Interviewer: The target is a SpoIIAA-like protein from Marinilabiliaceae: MPEFRLNDFRVMASDRMRFHYNEKRRVMIRRFSGNVSLEEVVDSLNEVIRNGIFIEKVKGLLLDCSNAHLDFSATEYRQIVNYFGENIDFFKKFKLGFVANTPHNIVIAMLIEQADDRYIFRPFTSIEAAMVWCGF

The starting design is an 80-residue minibinder: MRIEELREYVIKEAQEGIERFKDNLSPDRREELVELIDEVISIAESRREGDDPKQRKKLEKILLKLLEFFDEDYKKYKRR

Folding the sequences together gives this model.
């Protein structure tokens, strides 16, 4: 069982997607499952921007792909990099964490992390480590 | 992420990946995976002298090779 339980989180949901917010750590989590497309990741990030009032309190945004596979082509990671760059004034305010436990997902996260130093993006293999880092 | 932390993540995840797929990997494919991981480690160690655009591009190329390796084997594994 995961070390970190979601009952410590306040659920923030739209009709389309659900976020988990830990008020104590001020970390928002988007959990993915199954095969996850580039479009689904972008839609989640757009939803974060759209709900901006509560984001002023948030220290970190955590993308949890521990039960998901990023179904990206070799070039599609660059579109995430470009997306962050196009919205850098918004995303430079956060620590962007990424939880993955497959080599495929970790390599994609490493590509995103190394591509641009204007944002802070980091992969982790445990949600606990990611939560501590994102909220610190 | 510091270079040492990056190396540890890649080594740990690659070892776990090998364990997950080793029954499905021929000896040649296992050797190929190890060689790709060694290349990432070599690039990461040479980058410890600072952030260098040449080293960043080199790391990107190796990571893309590794991604293609895992993407191909992951799709085969999932279809089974």
């Amino acid at each position: 069982m995961p070390e970190f339980r979601l009952n410590d989180f306040r659920v923030m949901a739209s009709d389309r997607m659900r976020f988990h917010y830990n008020e104590k750590r001020r970390v928002m989590i988007r959990r993915f499952s199954g095969n996850v497309s580039l479009e689904e990741v972008v839609d989640s990030l757009n939803e974060v921007i759209r709900n901006g009032i509560f984001i002023e309190k948030v220290k970190g945004l955590l993308l949890d792909c521990s039960n998901a596979h990023l179904d990206f082509s070799a070039t599609e990671y660059r579109q995430i990099v470009n997306y962050f760059g196009e919205n850098i004034d918004f995303f430079k305010k956060f620590k962007l964490g990424f939880v993955a436990n497959t080599p495929h997902n970790i390599v994609i996260a490493m590509l995103i992390e190394q591509a641009d130093d204007r944002y802070i993006f980091r992969p982790f293999t445990s949600i606990e480590a990611a939560m501590v880092w994102c909220g610190f | 992420m510091r270079i040492e932390e990056l190396r540890e993540y890649v080594i740990k995840e690659a070892q776990e990946g090998i364990e997950r797929f080793k029954d499905n990997l021929s000896p040649d494919r296992r050797e190929e995976l190890v060689e790709l991981i060694d290349e990432v480690i070599s690039i990461a160690e040479s980058r410890r002298e600072g952030d260098d655009p040449k080293q960043r591009k080199k790391l990107e190329k190796i990571l893309l090779k590794l991604l293609e390796f895992f993407d191909e084997d992951y799709k085969k594994y999932k279809r089974r």

What is the site like?

Designer: It centres on a largely hydrophobic target helix, Pro103 to Ala115, flanked by the Arg122 to Phe124 strand and by Ala74, Tyr77 and Arg78. The starting binder has no reliable placement on the target. All structures and outcomes here are computed, not measured.

Interviewer: What does p.Gly17Asp + p.Leu64Asp do?

Designer: It gives a poorer predicted binder. Helices 1 and 3 each gain an acid, but without a dependable pose, contacts cannot explain why.

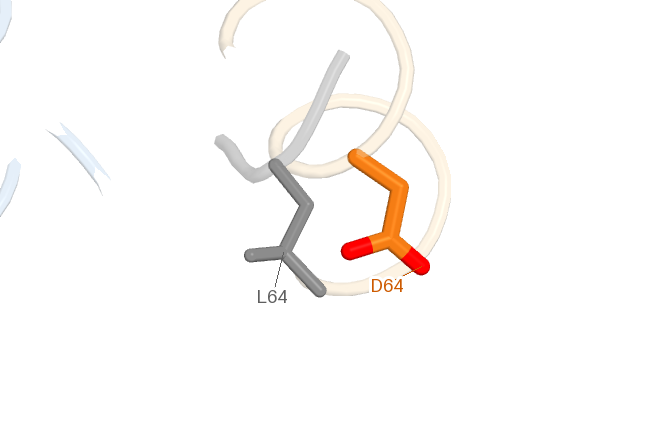
p.Leu64Asp overlaid on the new pose, with no target residue near enough to draw; close-ups show old side chains gray, new ones orange and target residues blue. Each close-up shows one of several predicted models, with close polar atoms joined by dashes; the description keeps to bonds found in a majority of the models.

Interviewer: And p.Glu13Gln + p.Leu63Phe?

Designer: The predicted effect is negative. Helix 1 loses a charge, helix 3 gains an aromatic ring, and placement remains uncertain.

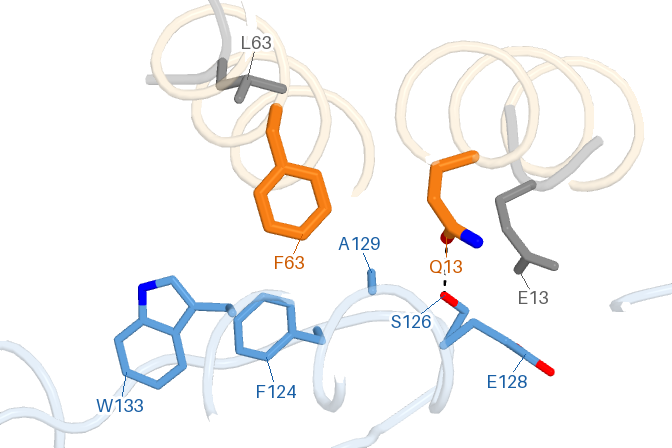
p.Leu63Phe and p.Glu13Gln overlaid on the new pose, near target Phe124, Ser126 and Trp133.

Interviewer: What about p.Leu64Val + p.Glu68Lys?

Designer: The pair is predicted to be tolerated, with no real gain. Contacts do appear from helix 3: Val64 grazes target Tyr77 and Leu111, and Lys68 rests against target Ala74. The parent stays.

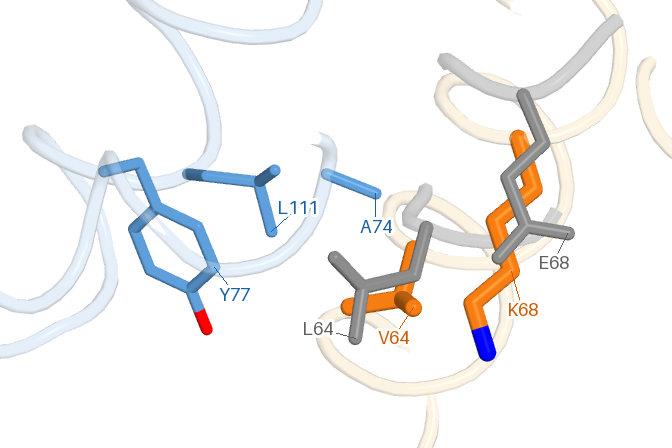
p.Leu64Val and p.Glu68Lys with target Ala74, Tyr77 and Leu111.

Interviewer: How does p.Arg20Ser + p.Glu60Tyr fare?

Designer: It is less likely to bind, by the model. Two helical charges disappear, and no trustworthy interface emerges.

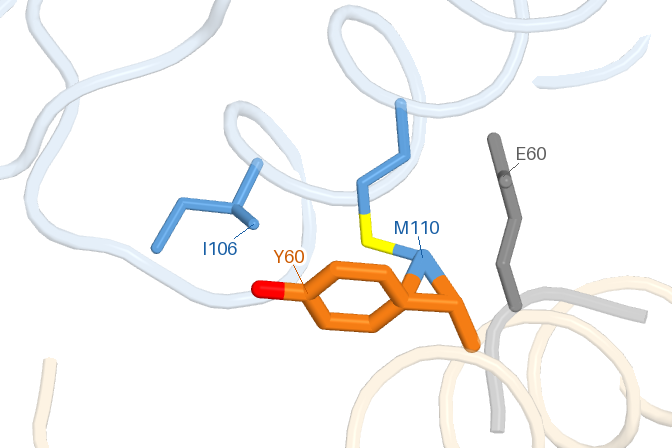
p.Glu60Tyr overlaid on the new pose, near target Ile106 and Met110.

Interviewer: And p.Glu60Gln + p.Leu67Arg?

Designer: That is predicted to be damaging. Helix 3 loses an acid and trades a leucine for a positive charge, still without docking convincingly.

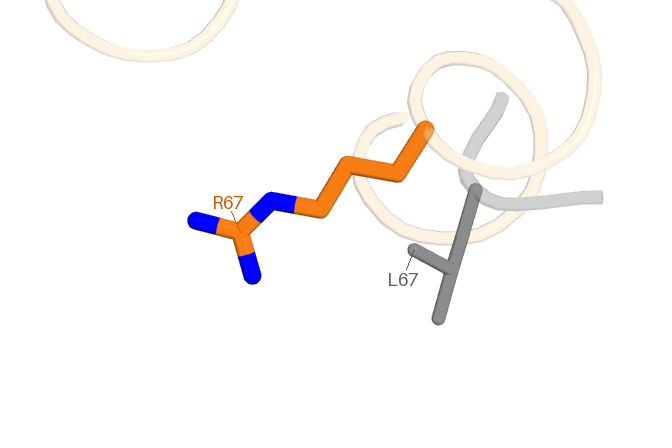
p.Leu67Arg overlaid on the new pose, with no target residue within drawing range.

Interviewer: What comes of p.Leu63Tyr + p.Leu67His + p.Tyr74Ser?

Designer: A poorer predicted binder. Helix 3 becomes more polar, but the unsettled pose leaves the cause open.

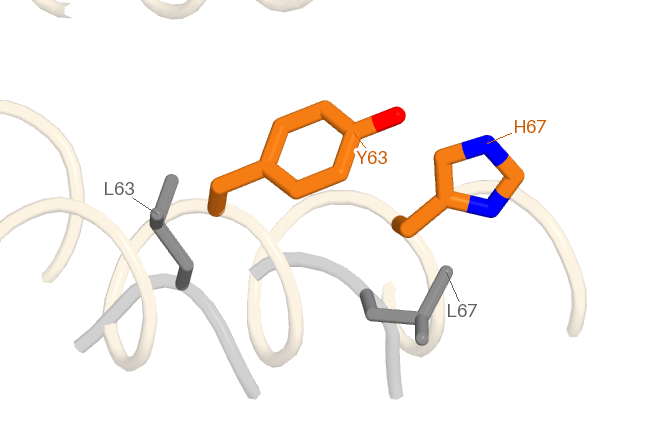
p.Leu67His and p.Leu63Tyr overlaid on the new pose, with no target residue close by.

Interviewer: And p.Glu13Lys + p.Arg47Asn?

Designer: The predicted effect is negative. A charge reverses in helix 1 and another leaves a loop, with no reliable contacts to interpret.

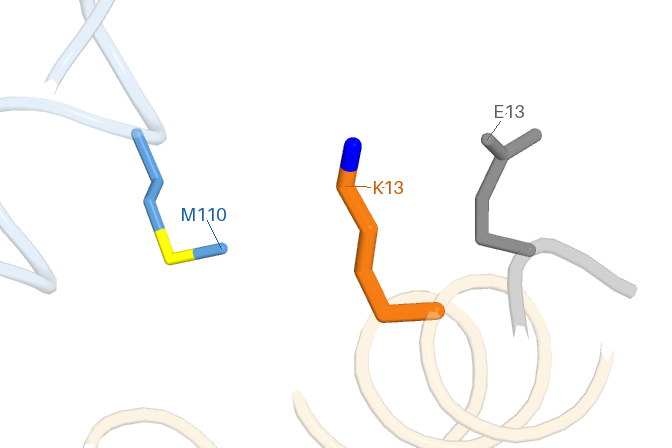
p.Glu13Lys overlaid on the new pose, near target Met110.

Interviewer: What about p.Glu16Asp + p.Glu60Asp + p.Asp71Glu?

Designer: This design is less likely to bind, by the model. The helical acids change only in length, and the pose stays unresolved.

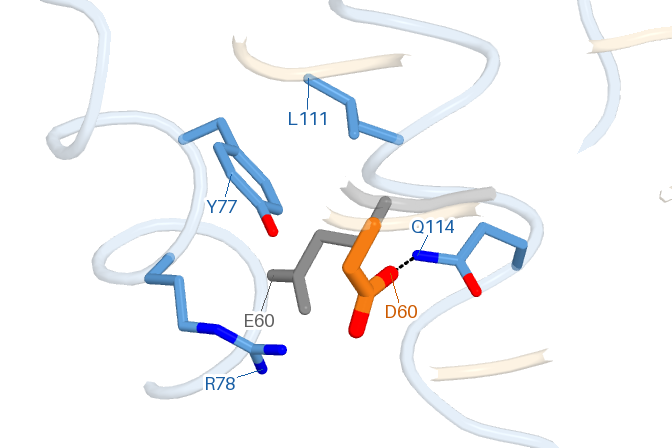
p.Glu60Asp with target Tyr77, Arg78, Leu111 and Gln114.

Interviewer: What does p.Leu6Lys + p.Leu59Met do?

Designer: It yields a better predicted binder and becomes the parent. The binder now has a defined pose. Lys6 in helix 1 brushes target Glu113 and Asp117, while Met59 in helix 3 lies against target Gln114. Lysine plausibly suits that acidic patch better than leucine, though neither mutation is isolated.

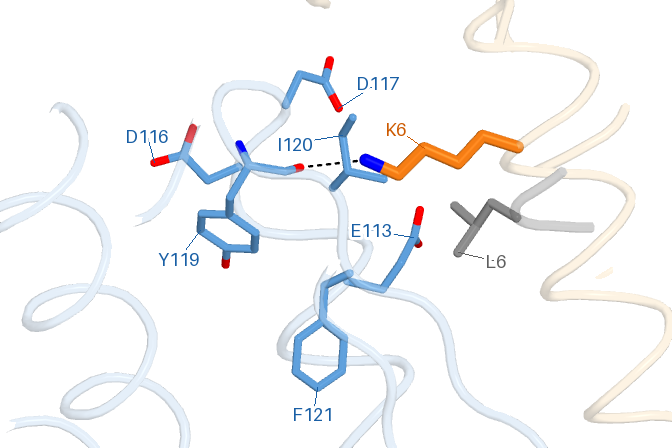
p.Leu6Lys overlaid on the new pose, near target Glu113, Asp116 and Asp117.

Interviewer: From that parent, how does p.Glu13Gln + p.Arg20Ala fare?

Designer: The predicted effect is neutral, so the parent stays. Glu13 only skims target Thr125, whereas Gln13 settles against it and Phe124. Ala20 gives up arginine's light contacts with target Asn101, Ile106 and Thr125. The changes may cancel, or both may matter little.

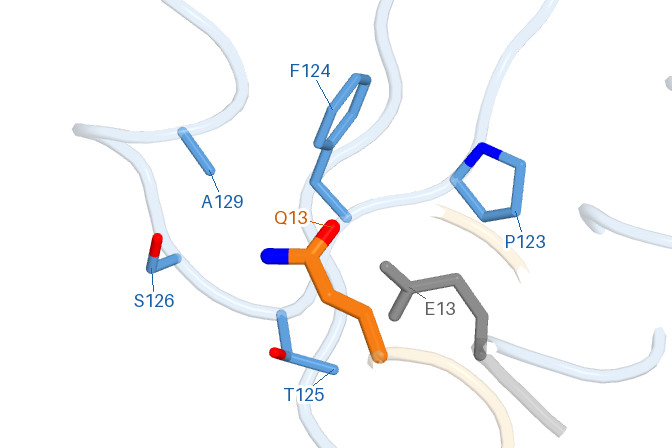
p.Glu13Gln with target Pro123, Phe124 and Thr125.

Interviewer: And p.Glu60Asp + p.Leu67Ala?

Designer: That is predicted to be severely damaging, and the defined pose is lost. In the parent, Glu60 hydrogen-bonds to target Tyr77 and forms a salt bridge with Arg78, while Leu67 nestles among target Ala74, His104, Val107 and Ile108. Aspartate may fall short of those partners, and alanine probably leaves a gap.

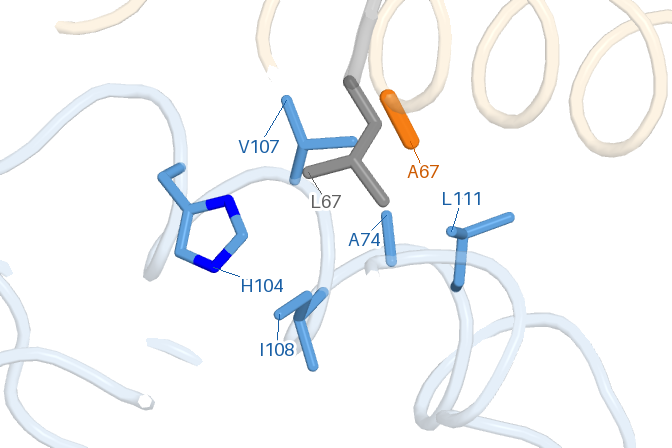
p.Leu67Ala with target Ala74, His104, Val107, Ile108 and Leu111.

Interviewer: What about p.Arg20Lys + p.Leu63Ile?

Designer: It is a far poorer predicted binder, with no dependable placement. The parent's Leu63 sits against target Val107, Met110 and Leu111. Isoleucine branches nearer the backbone and may fit badly there. Arg20's contacts are light, and the design with Ala20 holds up, so I suspect position 63.

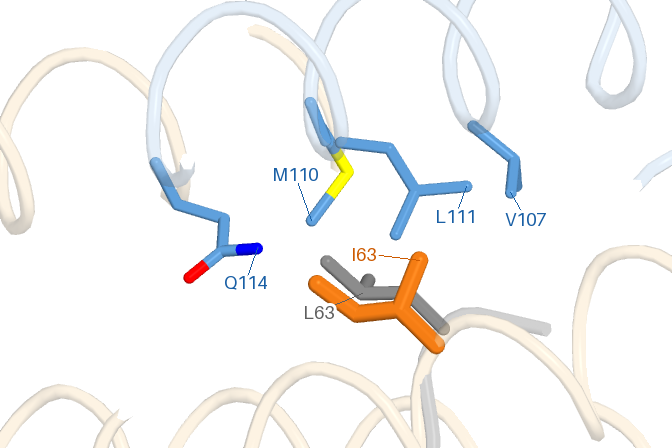
p.Leu63Ile with target Val107, Met110, Leu111 and Gln114.

Interviewer: And p.Val10Leu + p.Arg56Thr + p.Glu60Asn?

Designer: The predicted effect is strongly negative, and docking becomes uncertain. The parent's Val10 contacts target Met110. Its Arg56 hydrogen-bonds to the backbone of target Gln114 and Ala115 and pairs with Asp117. Short, uncharged threonine and asparagine cannot reproduce the salt bridges of Arg56 and Glu60, a plausible cause, though bulkier Leu10 could contribute.

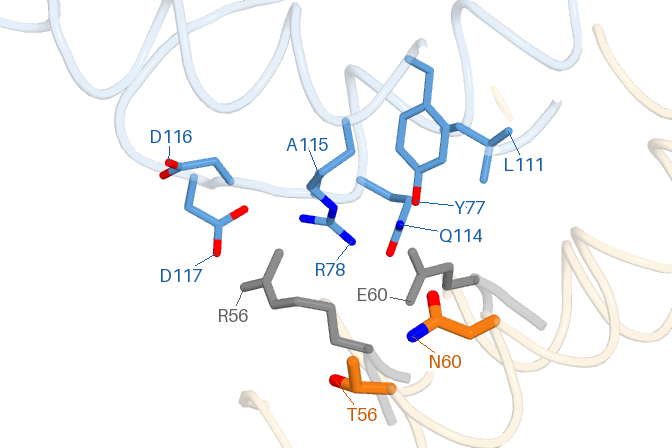
p.Arg56Thr and p.Glu60Asn laid onto the parent's pose, near target Tyr77, Arg78, Gln114 and Asp117.

Interviewer: How does p.Glu13Val + p.Arg79Ala do?

Designer: It is much more likely to bind, by the model, and becomes the parent. Where glutamate skims target Thr125, Val13 presses against target Met110 and Pro123. The binder's Ile18 also gains contact with target Ile106 and Val107. Position 79, in helix 3, has no lasting target contact either way, so the likelier explanation is valine matching a nonpolar patch.

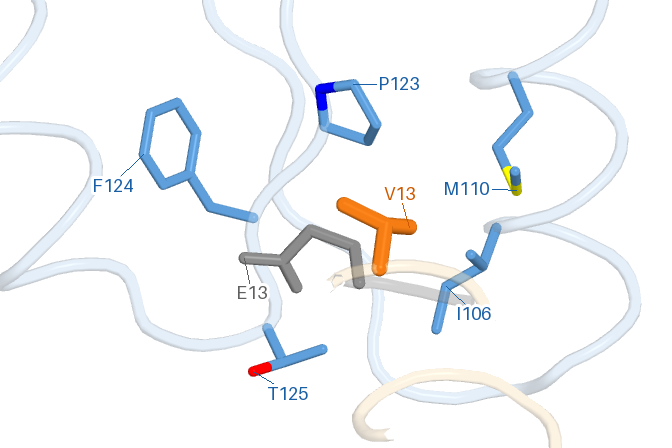
p.Glu13Val with target Ile106, Met110, Pro123, Phe124 and Thr125.

Interviewer: What about p.Tyr9Ile + p.Ala14Tyr?

Designer: The pair is predicted to be damaging. Tyr9 lies along target Arg122 and Pro123 and hydrogen-bonds to the latter's backbone. Ile9 loses that bond and only grazes target Ile106, Met110 and Pro123. Tyr14 loses alanine's slight contact with target Met110. Helix 1 seems to shift: Val13 leaves target Met110 for Pro103 and Ile106, and the binder's Ile18 loses its contacts.

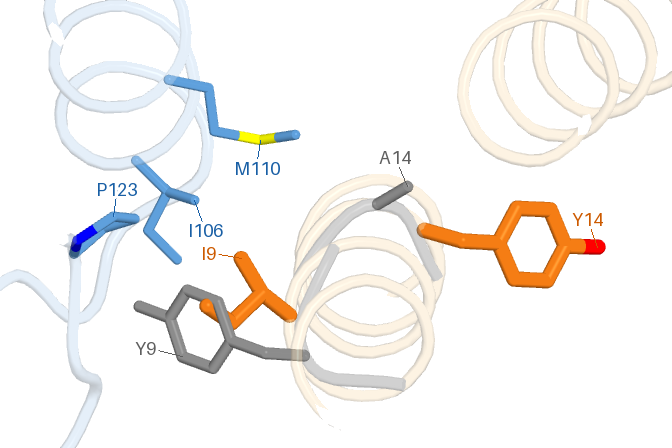
p.Tyr9Ile and p.Ala14Tyr overlaid on the new pose, near target Ile106, Met110 and Pro123.

Interviewer: And p.Tyr9His + p.Glu68Lys + p.Asp71Glu?

Designer: This combination is predicted to be advantageous and becomes the parent. His9 keeps tyrosine's contacts, including the backbone hydrogen bond, and adds target Phe124. A polar ring seems to suit this strand. Position 68 makes no persistent target contact before or after, and position 71 trades a hydrogen bond with target His104 for glancing contact with Phe72 and Ala74. No single mutation can take the credit.

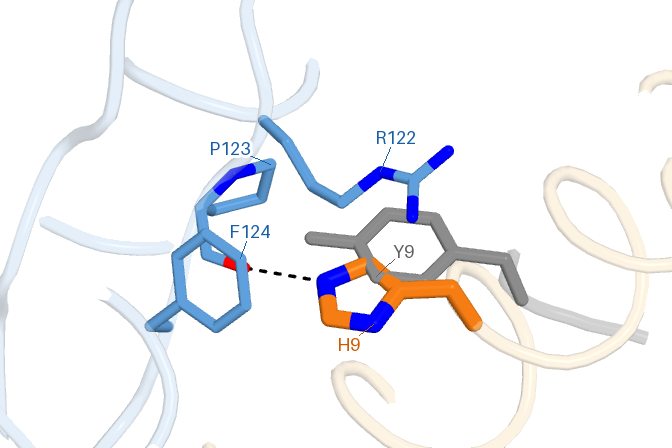
p.Tyr9His with target Arg122, Pro123 and Phe124.

Interviewer: What does p.Arg20Met + p.Leu63Val do?

Designer: It makes a much poorer predicted binder. Neither residue at position 20 engages the target steadily. Val63 keeps target Met110 and Leu111 but loses Val107. The binder's Leu67 also loses target His104, and its Arg56 loses the hydrogen bond to target Ala115, although its Arg47 gains one to target Gln114. As with isoleucine, branching near the backbone may unsettle the fit.

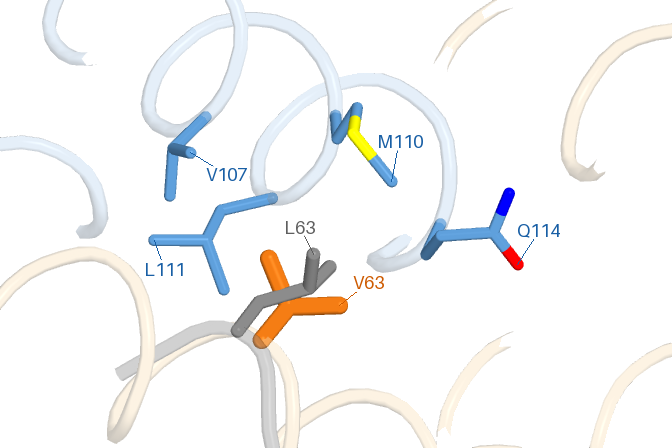
p.Leu63Val with target Val107, Met110, Leu111 and Gln114.

Interviewer: Which design comes out best overall?

Designer: The one carrying p.Leu6Lys + p.Tyr9His + p.Glu13Val + p.Leu59Met + p.Glu68Lys + p.Asp71Glu + p.Arg79Ala. It is a far better predicted binder than the start, with a confidently modelled interface: MRIEEKREHVIKVAQEGIERFKDNLSPDRREELVELIDEVISIAESRREGDDPKQRKKMEKILLKLLKFFEEDYKKYKAR

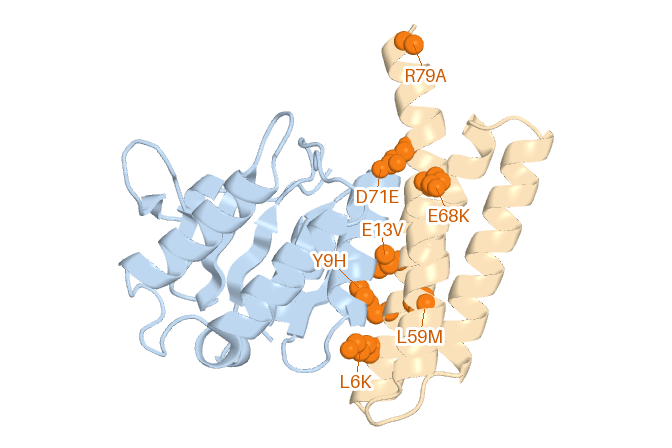
The final complex, target pale blue and binder pale orange, with side chains that differ from the start as orange spheres.

Interviewer: What does this target want from a binder?

Designer: The predictions favor nonpolar side chains over the target's Pro103 to Leu111 stretch. Helix 3 of the binder supplies Leu63, Leu64, Leu66, Leu67 and Phe70, and helix 1 adds Val13, Ile18 and Phe21.

Around that core, they favor polar partners with enough reach: binder Glu60 for target Tyr77 and Arg78, Arg56 for the target's Ala115 backbone, Lys6 for target Asp117 and Glu5 for target Arg122. Position 9 appears to need a hydrogen-bonding ring against the target strand, and Met59 covers target Gln114.

They disfavor shortening or neutralizing Glu60, shortening Arg56, putting isoleucine or valine at 63, and making 67 small or polar. Because those mutations always come with others, each warning remains an inference.